# Interface chemistry of a minibinder against a lytic transglycosylase domain-containing protein

The starting design is a helical minibinder of 74 residues, modelled against a lytic transglycosylase domain-containing protein from Desulfovibrionaceae.

Target sequence: MNTIRQVCMALIVLLAAASPARAQSTVDLVNLFDGPCERYGVPKPLALAIAGHESGGRPWAMNIAGRPVLHASKEEALAVARAALAAGLSFDIGLMQINAQWLRRYRLPLELVFEPRGNVQVGVWILAQAIKRYGLTWEAVATYHTPLERNPERGRAYAAAVLARLGSKAPAMMSSSSSSPRQTVSPAASPMVVKRREVASNEK

Starting binder: MSEELKKMLKEIIKAIKEKIEKVKDPEKKEMLEIMLEEMEEYYGSEEGIKAYEDHPEKLKEYIKHRRESVDAFD

In silico complex, binder last:
């Protein structure tokens, strides 16, 4: 391989990675939150903070059994997600780290939650259910990650990390209820965040 | 955009709307509404159709998988 060819390949890769892809990805991702957040009454800065904490803003982020998985391309990420789903593994996918249990519970096609638009719509909807149950509080944020009754300490740590991303906006976002982390006991209600084995038969 | 794709989009939108009327579970209904909005507001728009102009087979596959999901709702 000669030097001119190597320089051309490096320039093509550099241009593709450095400018258009990065700028488009950032702007497009932020704008995806507008519709869902307005529809479900979710503060956009909160939803963005969760997405940042969950995936670092990476649309193809994946965790399988608690371990992050790195992919070279969108196609590779989708193939791994299909394999994990077929194997019955627990995994989280995309900007808002949608758990596989949501796919089974609602019979969602993988492509819906894999694509950034659908991932954000479903993720914001999940957060909205938690807010509906707990109000706009740290408990709602914690429940996005872990049911409060299962692991309240982990839930508090998660909420603290998300609220730290909000910075000075956190008190204003949480003004309808307590903004400080606290435990809330709600024995009568089911958490919205899924740790279900699927099938928990909601059929009526 | 091909007339076939426009017809497929129209049919999936109709199917989702009909399923929303039949499903009793409020959470399942809201999930179907997410699917409906995606089809109507993005893929059903001229902008969404243009986004897949070079890869119409991907949109066809996506619509088919969405149809299978919708048909599985009870």
């Amino acid at each position: 391989m000669n030097t001119i060819r190597q320089v051309c390949m490096a320039l093509i890769v550099l241009l593709a990675a450095a400018s258009p892809a990065r700028a488009q990805s950032t702007v497009d991702l932020v704008n995806l939150f507008d519709g869902p957040c307005e529809r479900y009454g979710v503060p956009k800065p909160l939803a963005l903070a969760i997405a940042g904490h969950e995936s670092g803003g990476r649309p193809w982020a994946m965790n399988i059994a608690g371990r992050p998985v790195l992919h070279a391309s969108k196609e590779e990420a989708l193939a791994v997600a299909r394999a994990a789903l077929a194997a019955g593994l627990s995994f989280d996918i995309g900007l808002m780290q949608i758990n596989a249990q949501w796919l089974r519970r609602y019979r969602l096609p993988l492509e819906l939650v894999f694509e950034p638009r659908g991932n954000v719509q479903v993720g914001v909807w999940i957060l909205a259910q938690a807010i509906k149950r707990y109000g706009l509080t740290w408990e709602a944020v914690a429940t996005y990650h872990t049911p409060l009754e299962r692991n309240p300490e982990r839930g508090r740590a998660y909420a603290a990390a998300v609220l730290a991303r909000l910075g000075s906006k956190a008190p204003a976002m949480m003004s309808s209820s307590s903004s400080s982390p606290r435990q809330t006991v709600s024995p009568a209600a089911s958490p919205m965040v899924v740790k279900r084995r699927e099938v928990a038969s909601n059929e009526k | 955009m091909s007339e076939e794709l426009k017809k497929m989009l129209k049919e999936i939108i109709k199917a989702i709307k009909e399923k929303i009327e039949k499903v009793k579970d409020p959470e399942k209904k809201e999930m179907l509404e997410i699917m409906l909005e995606e089809m109507e507001e993005y893929y059903g728009s001229e902008e969404g159709i243009k986004a897949y102009e070079d890869h119409p087979e991907k949109l066809k596959e996506y619509i088919k998988h969405r149809r299978e999901s919708v048909d599985a709702f009870d």

All structures and outcomes here are computed predictions, with nothing measured in a laboratory.

The binder sits on the target mainly through helices 2 and 4. On helix 2, M31, I34 and M35 cover a largely nonpolar patch of target Y106, L108, L112, V122 and W125. Binder E27 and E30 hydrogen-bond to target Y106 and W125 respectively, and binder E37 forms a salt bridge with target R39. Helix 4 runs along target R107, P109 and E111.

Each candidate carries binder mutations and is compared with the reference, the best design up to that point.

## D25→T, E27→R and A72→T

With D25→T, E27→R and A72→T, the candidate is expected to be a weaker binder than the start. Binder D25 has no lasting contact, whereas E27 hydrogen-bonds to target Y106 and the A72 backbone to target R107. Reversing the charge at position 27 may be costly, but the candidate has no reliable pose to confirm this.

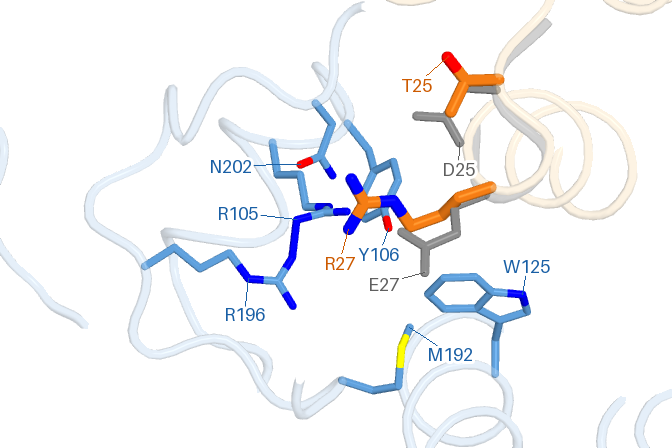
E27→R and D25→T overlaid on the reference pose, with old side chains gray, new ones orange and target residues, including Y106 and W125, blue. Dashes in these pictures mark polar contacts in a single prediction; the text counts only contacts that most of the models share.

## E30→V, Y42→L and H65→F

Combining E30→V, Y42→L and H65→F is expected to give a weaker binder. Its placement is uncertain, but valine and phenylalanine cannot supply the side-chain hydrogen bonds that binder E30 and H65 make to target W125 and E111. Leucine also replaces a ring resting against target R117.

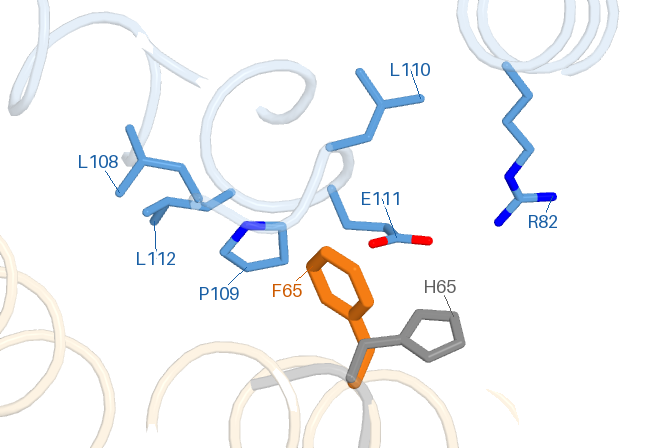
H65→F overlaid on the reference pose, near target P109 and E111.

## E30→D, E37→D and E41→Y

The candidate carrying E30→D, E37→D and E41→Y is expected to be a much stronger binder, and it becomes the reference. Binder D30 keeps the hydrogen bond to target W125. Binder D37 switches to a salt bridge with target R117 and a hydrogen bond with Q121, while binder E33 takes over target R39. The new Y41 lies against target R117, plausibly because an aromatic ring suits arginine's flat guanidinium group. No single mutation can be credited.

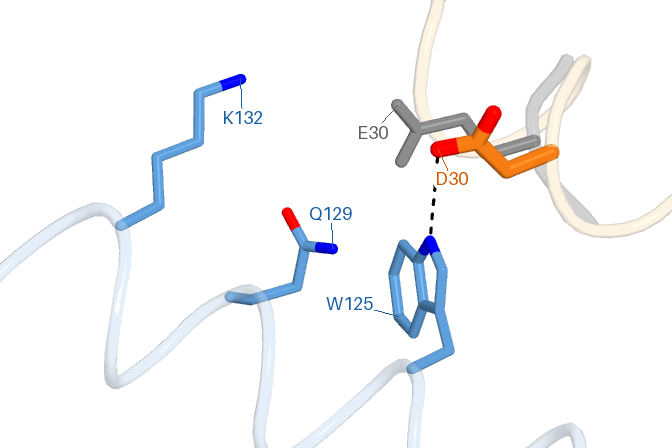
E30→D beside target W125, Q129 and K132.

## E33→Y, K58→F and A72→D

After E33→Y, K58→F and A72→D, a much weaker binder is expected. The first two mutations remove the charges that pair with target R39 and E75, and the third puts an acid near target R107. The complex cannot be modelled confidently, so the cause remains open.

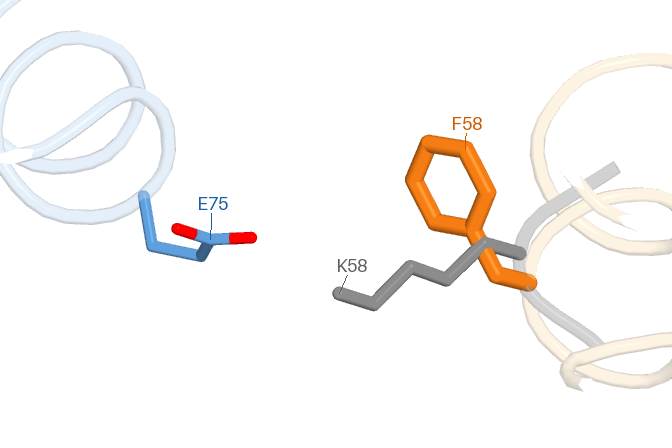
K58→F overlaid on the reference pose, near target E75.

## Y62→K

Y62→K alone is expected to make a stronger binder and is carried forward. The tyrosine rests on target E111 and L112 and hydrogen-bonds to their backbone, whereas lysine only grazes E111. Binder D37 settles against target Q121, but binder Y52, K58 and S69 lose polar contacts. A positive charge may suit this acidic neighbourhood, though the contacts do not explain the gain.

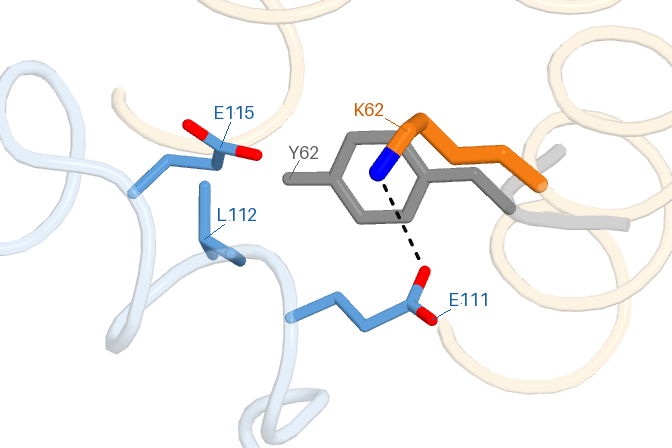
Y62→K beside target E111, L112 and E115.

## I34→L, M35→F and K62→H

Together, I34→L, M35→F and K62→H are expected to yield a much weaker binder. In the reference, binder I34 nestles among target L112, Q121 and V122, and binder M35 meets target P109. Different branching and a rigid ring may fit poorly here, although no dependable pose emerges to test that idea.

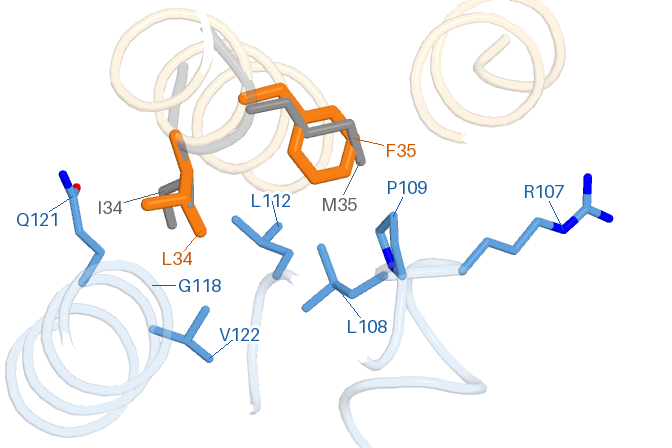
I34→L and M35→F overlaid on the reference pose, among target P109, L112, Q121 and V122.

## E33→D, Y41→R and K62→R

With E33→D, Y41→R and K62→R, the candidate is expected to be a much weaker binder. Binder D33 keeps the salt bridge to target R39, and binder R62 and R66 gain bridges to target E115 and E111. However, binder R41 now places a positive charge beside target R117, and that repulsion may outweigh the new pairings.

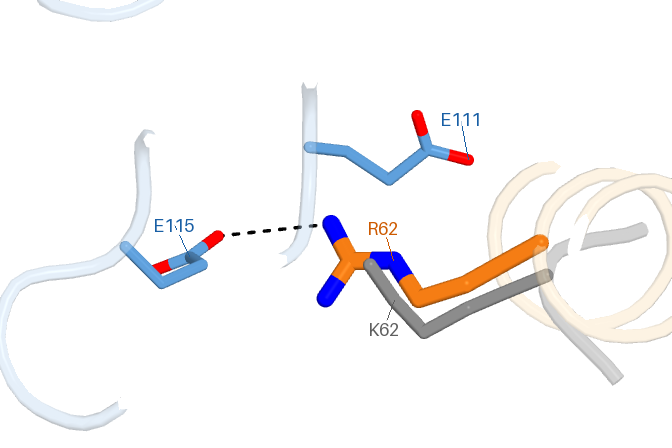
K62→R beside target E111 and E115.

## D37→E, K62→D and R66→F

D37→E, K62→D and R66→F leave predicted binding about the same, so the reference stays. Binder E37 displaces E33 as the partner of target R39, while binder E38 takes up target R117 and Q121. Binder F66 covers target P109 and L112, perhaps offsetting the like charges of binder D62 and target E111.

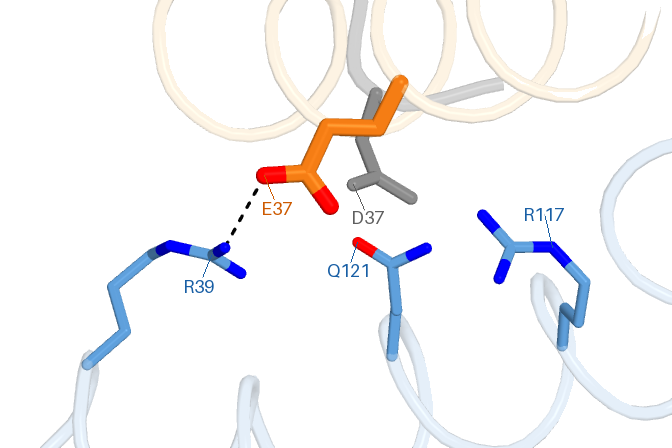
D37→E among target R39, R117 and Q121.

## M35→F, Y52→W and F73→V

The combination of M35→F, Y52→W and F73→V is expected to be a much weaker binder. Binder Y52 and F73 only brush target E115 and Y106 in the reference, while binder M35 rests on target P109. Suspicion again falls on phenylalanine at position 35, but it is not tested alone and the candidate's placement is unreliable.

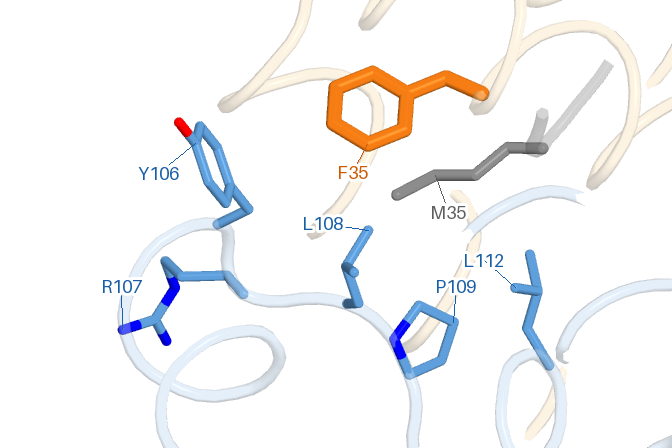
M35→F near target L108, P109 and L112.

## M35→Q, K62→Y and R66→V

From M35→Q, K62→Y and R66→V, a stronger binder is expected, and this candidate becomes the reference. Binder Q35 reaches target L112 as well as P109, and the restored Y62 spreads across target P109, E111 and L112. Binder V66 makes little contact, while binder D37 and E38 gain salt bridges to target R39 and R117 respectively. Fuller packing and better charge pairing may both contribute. Since lysine earlier outperformed tyrosine at position 62, the ring's value may depend on its neighbours.

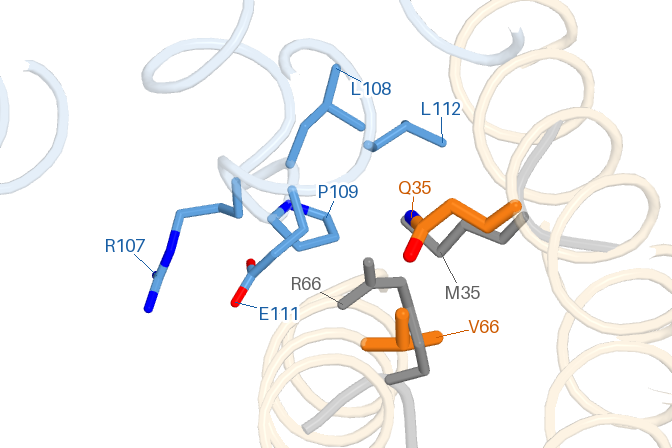
M35→Q and R66→V around target P109, E111 and L112.

## E38→Q, K58→R and A72→L

With E38→Q, K58→R and A72→L, the candidate is expected to bind about as well as the reference and is not kept. Binder position 38 loses its salt bridge to target R117 and hydrogen bond to Q121. Binder R58 preserves the pairing with target E75. Compensation may come from the L72 backbone bonding to target R107 and from binder E61 pairing with target R82.

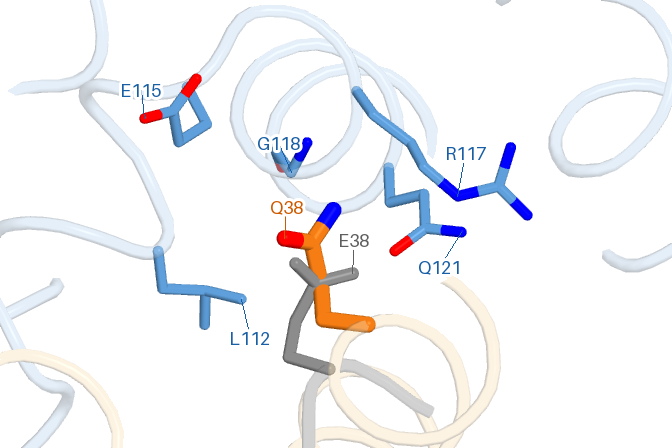
E38→Q among target L112, R117 and Q121.

## D30→L

The single mutation D30→L is expected to produce a much weaker binder. Binder D30 lies against target W125 and hydrogen-bonds to it, whereas the leucine candidate cannot be placed with confidence. Leucine offers no side-chain acceptor for the indole NH, which suggests that nonpolar bulk is a poor substitute for this bond.

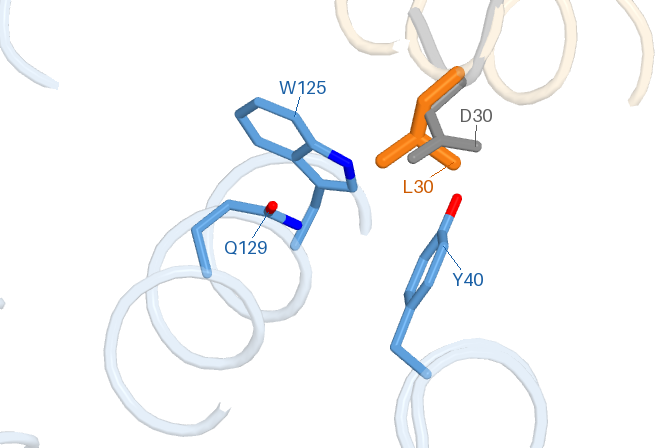
D30→L overlaid on the reference pose, near target Y40, W125 and Q129.

## V66→I

V66→I makes essentially no difference to expected binding, and valine stays. The larger isoleucine rests more fully on target P109, but binder Q35 loses its contact with that proline. One contact appears simply to replace another.

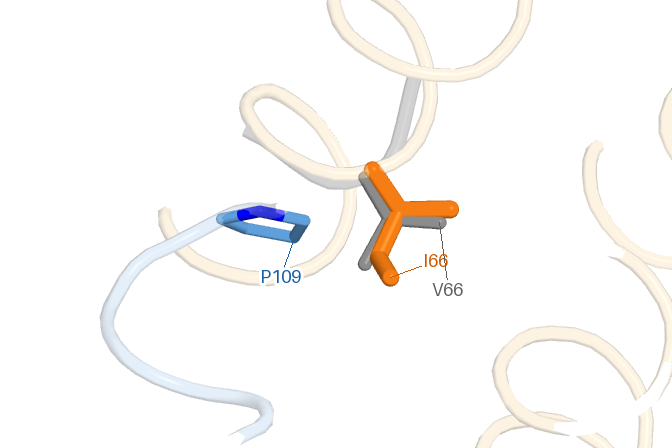
V66→I beside target P109.

## I34→V, Y41→N and Y42→K

The candidate with I34→V, Y41→N and Y42→K is expected to be a much weaker binder. The shorter V34 no longer reaches target V122, binder N41 scarcely meets target R117, and binder D37 loses target R39. Binder K42 gains a salt bridge to target E115 and contact with R117, apparently too little to make up for the losses.

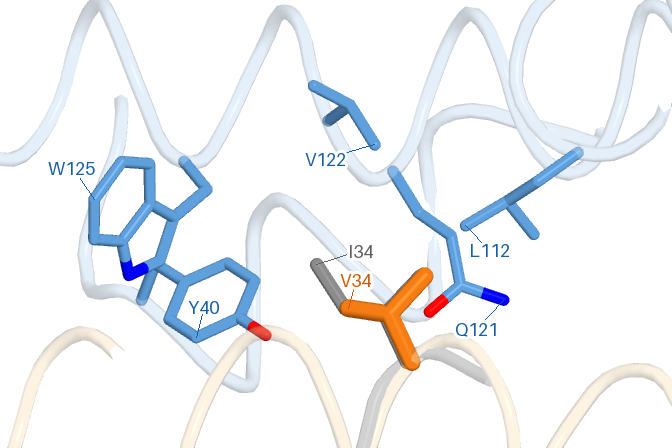
I34→V among target L112, Q121 and V122.

## D30→A, Y62→L and A72→G

D30→A, Y62→L and A72→G are expected to give a weaker binder. Binder A30 still touches target W125 but cannot hydrogen-bond to it, and binder L62 keeps target E111 and L112 while losing P109. The G72 backbone gains a bond to target R107. The decline is milder than with D30→L, perhaps because the small alanine is easier to accommodate.

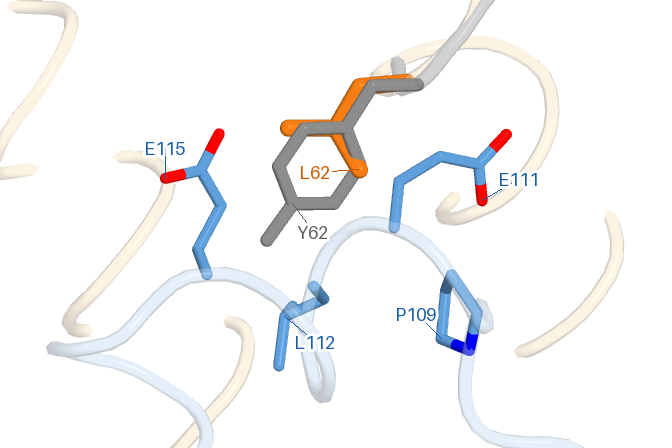
Y62→L beside target P109, E111 and L112.

## D37→S, E61→Y and F73→L

After D37→S, E61→Y and F73→L, expected binding is about unchanged, and the reference stands. Binder S37 gives up the salt bridge to target R39, binder position 61 remains marginal to target E111, and binder L73 keeps the contact with target Y106. The R39 bridge therefore seems dispensable in this setting.

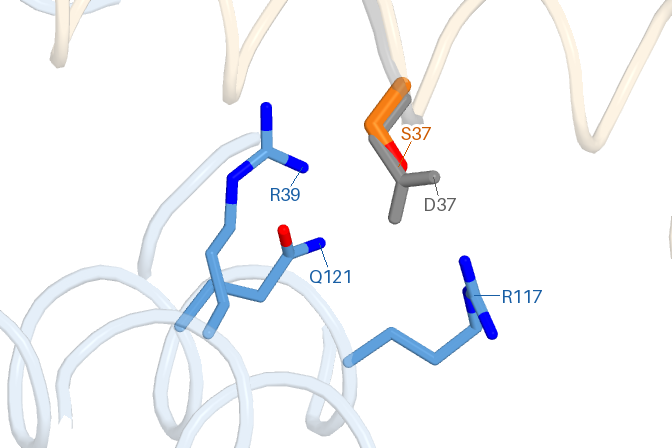
D37→S among target R39, R117 and Q121.

## Q35→F, Y41→E and S69→I

With Q35→F, Y41→E and S69→I, a much weaker binder is expected. Binder F35 adds contact with target L108, but binder E41 hardly reaches target R117 despite their opposite charges. Binder I69 trades a hydrogen bond to the target R107 backbone for packing. The added nonpolar contact seemingly cannot replace the lost ring and bond, and may itself disturb the fit.

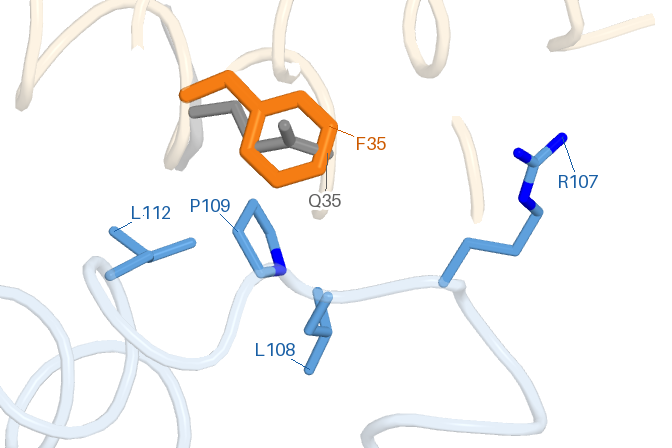
Q35→F beside target L108, P109 and L112.

## I34→D, Y41→E and Y62→S

I34→D, Y41→E and Y62→S are expected to make a much weaker binder. These mutations remove side chains that cover target P109, L112, R117 and V122, and no trustworthy pose results. In the reference arrangement, binder D34 would press a charge against nonpolar target residues, probably at a high cost in lost hydration.

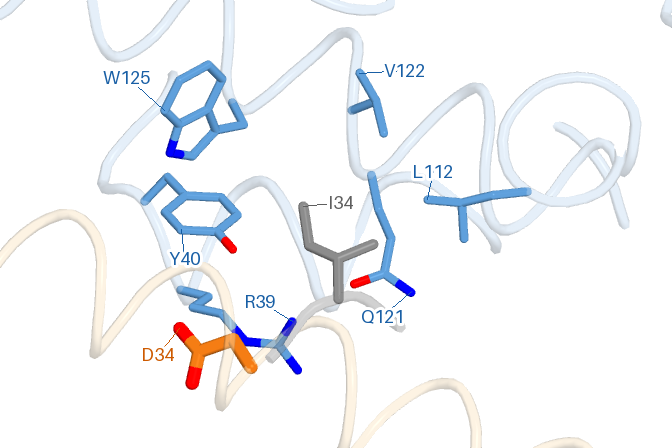
I34→D overlaid on the reference pose, among target L112, Q121 and V122.

## The design with E30→D, M35→Q, E37→D, E41→Y and R66→V

The best design overall is the candidate produced by M35→Q, K62→Y and R66→V. It also retains E30→D, E37→D and E41→Y, and has the original tyrosine at position 62. It is expected to be a much stronger binder than the start, and its interface is predicted with confidence.

Final binder: MSEELKKMLKEIIKAIKEKIEKVKDPEKKDMLEIQLDEMEYYYGSEEGIKAYEDHPEKLKEYIKHVRESVDAFD

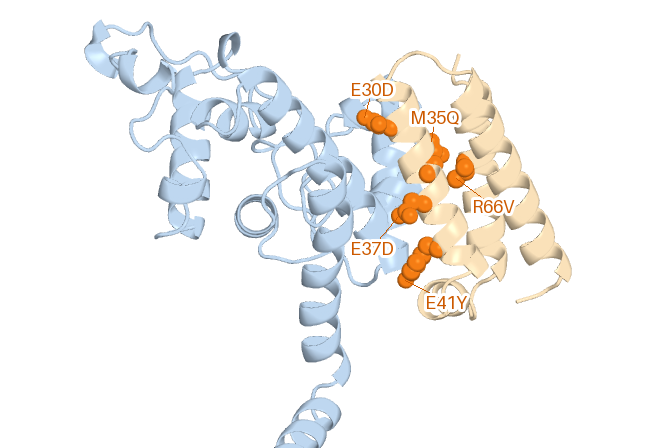
The whole final complex, with the target pale blue, the binder pale orange and side chains that differ from the start as orange spheres.

## What the target wants from a binder

The predictions favor a helix that covers the target's nonpolar patch and supplies polar partners around it. Binder M31 lies against target Y106, L108 and W125, though it is never varied, and binder I34 fits among target L112, Q121 and V122. The clearest evidence concerns binder position 30, where a hydrogen-bond acceptor such as aspartate suits target W125. Combined mutations also favor isoleucine at binder position 34, a flexible glutamine or methionine at 35, and tyrosine at 41 against target R117.

Around this core, binder E27 hydrogen-bonds to target Y106, and acids at binder positions 37 and 38 pair with target R39 and R117, although either acid can be lost alongside other changes at little predicted cost. On helix 4, the favored arrangement sets Y62 and V66 near target P109, a basic residue at 58 opposite target E75, and H65 and S69 in hydrogen bonds with target E111 and the R107 backbone. Binder positions 66 and 73 appear to tolerate similar nonpolar residues.

The predictions disfavor leucine at binder position 30. Less directly, since these mutations always come with others, they disfavor replacing I34, placing phenylalanine at 35, and exchanging Y41 for a charged or small polar residue. Extra salt bridges at the rim do not rescue the candidates that give up this central packing.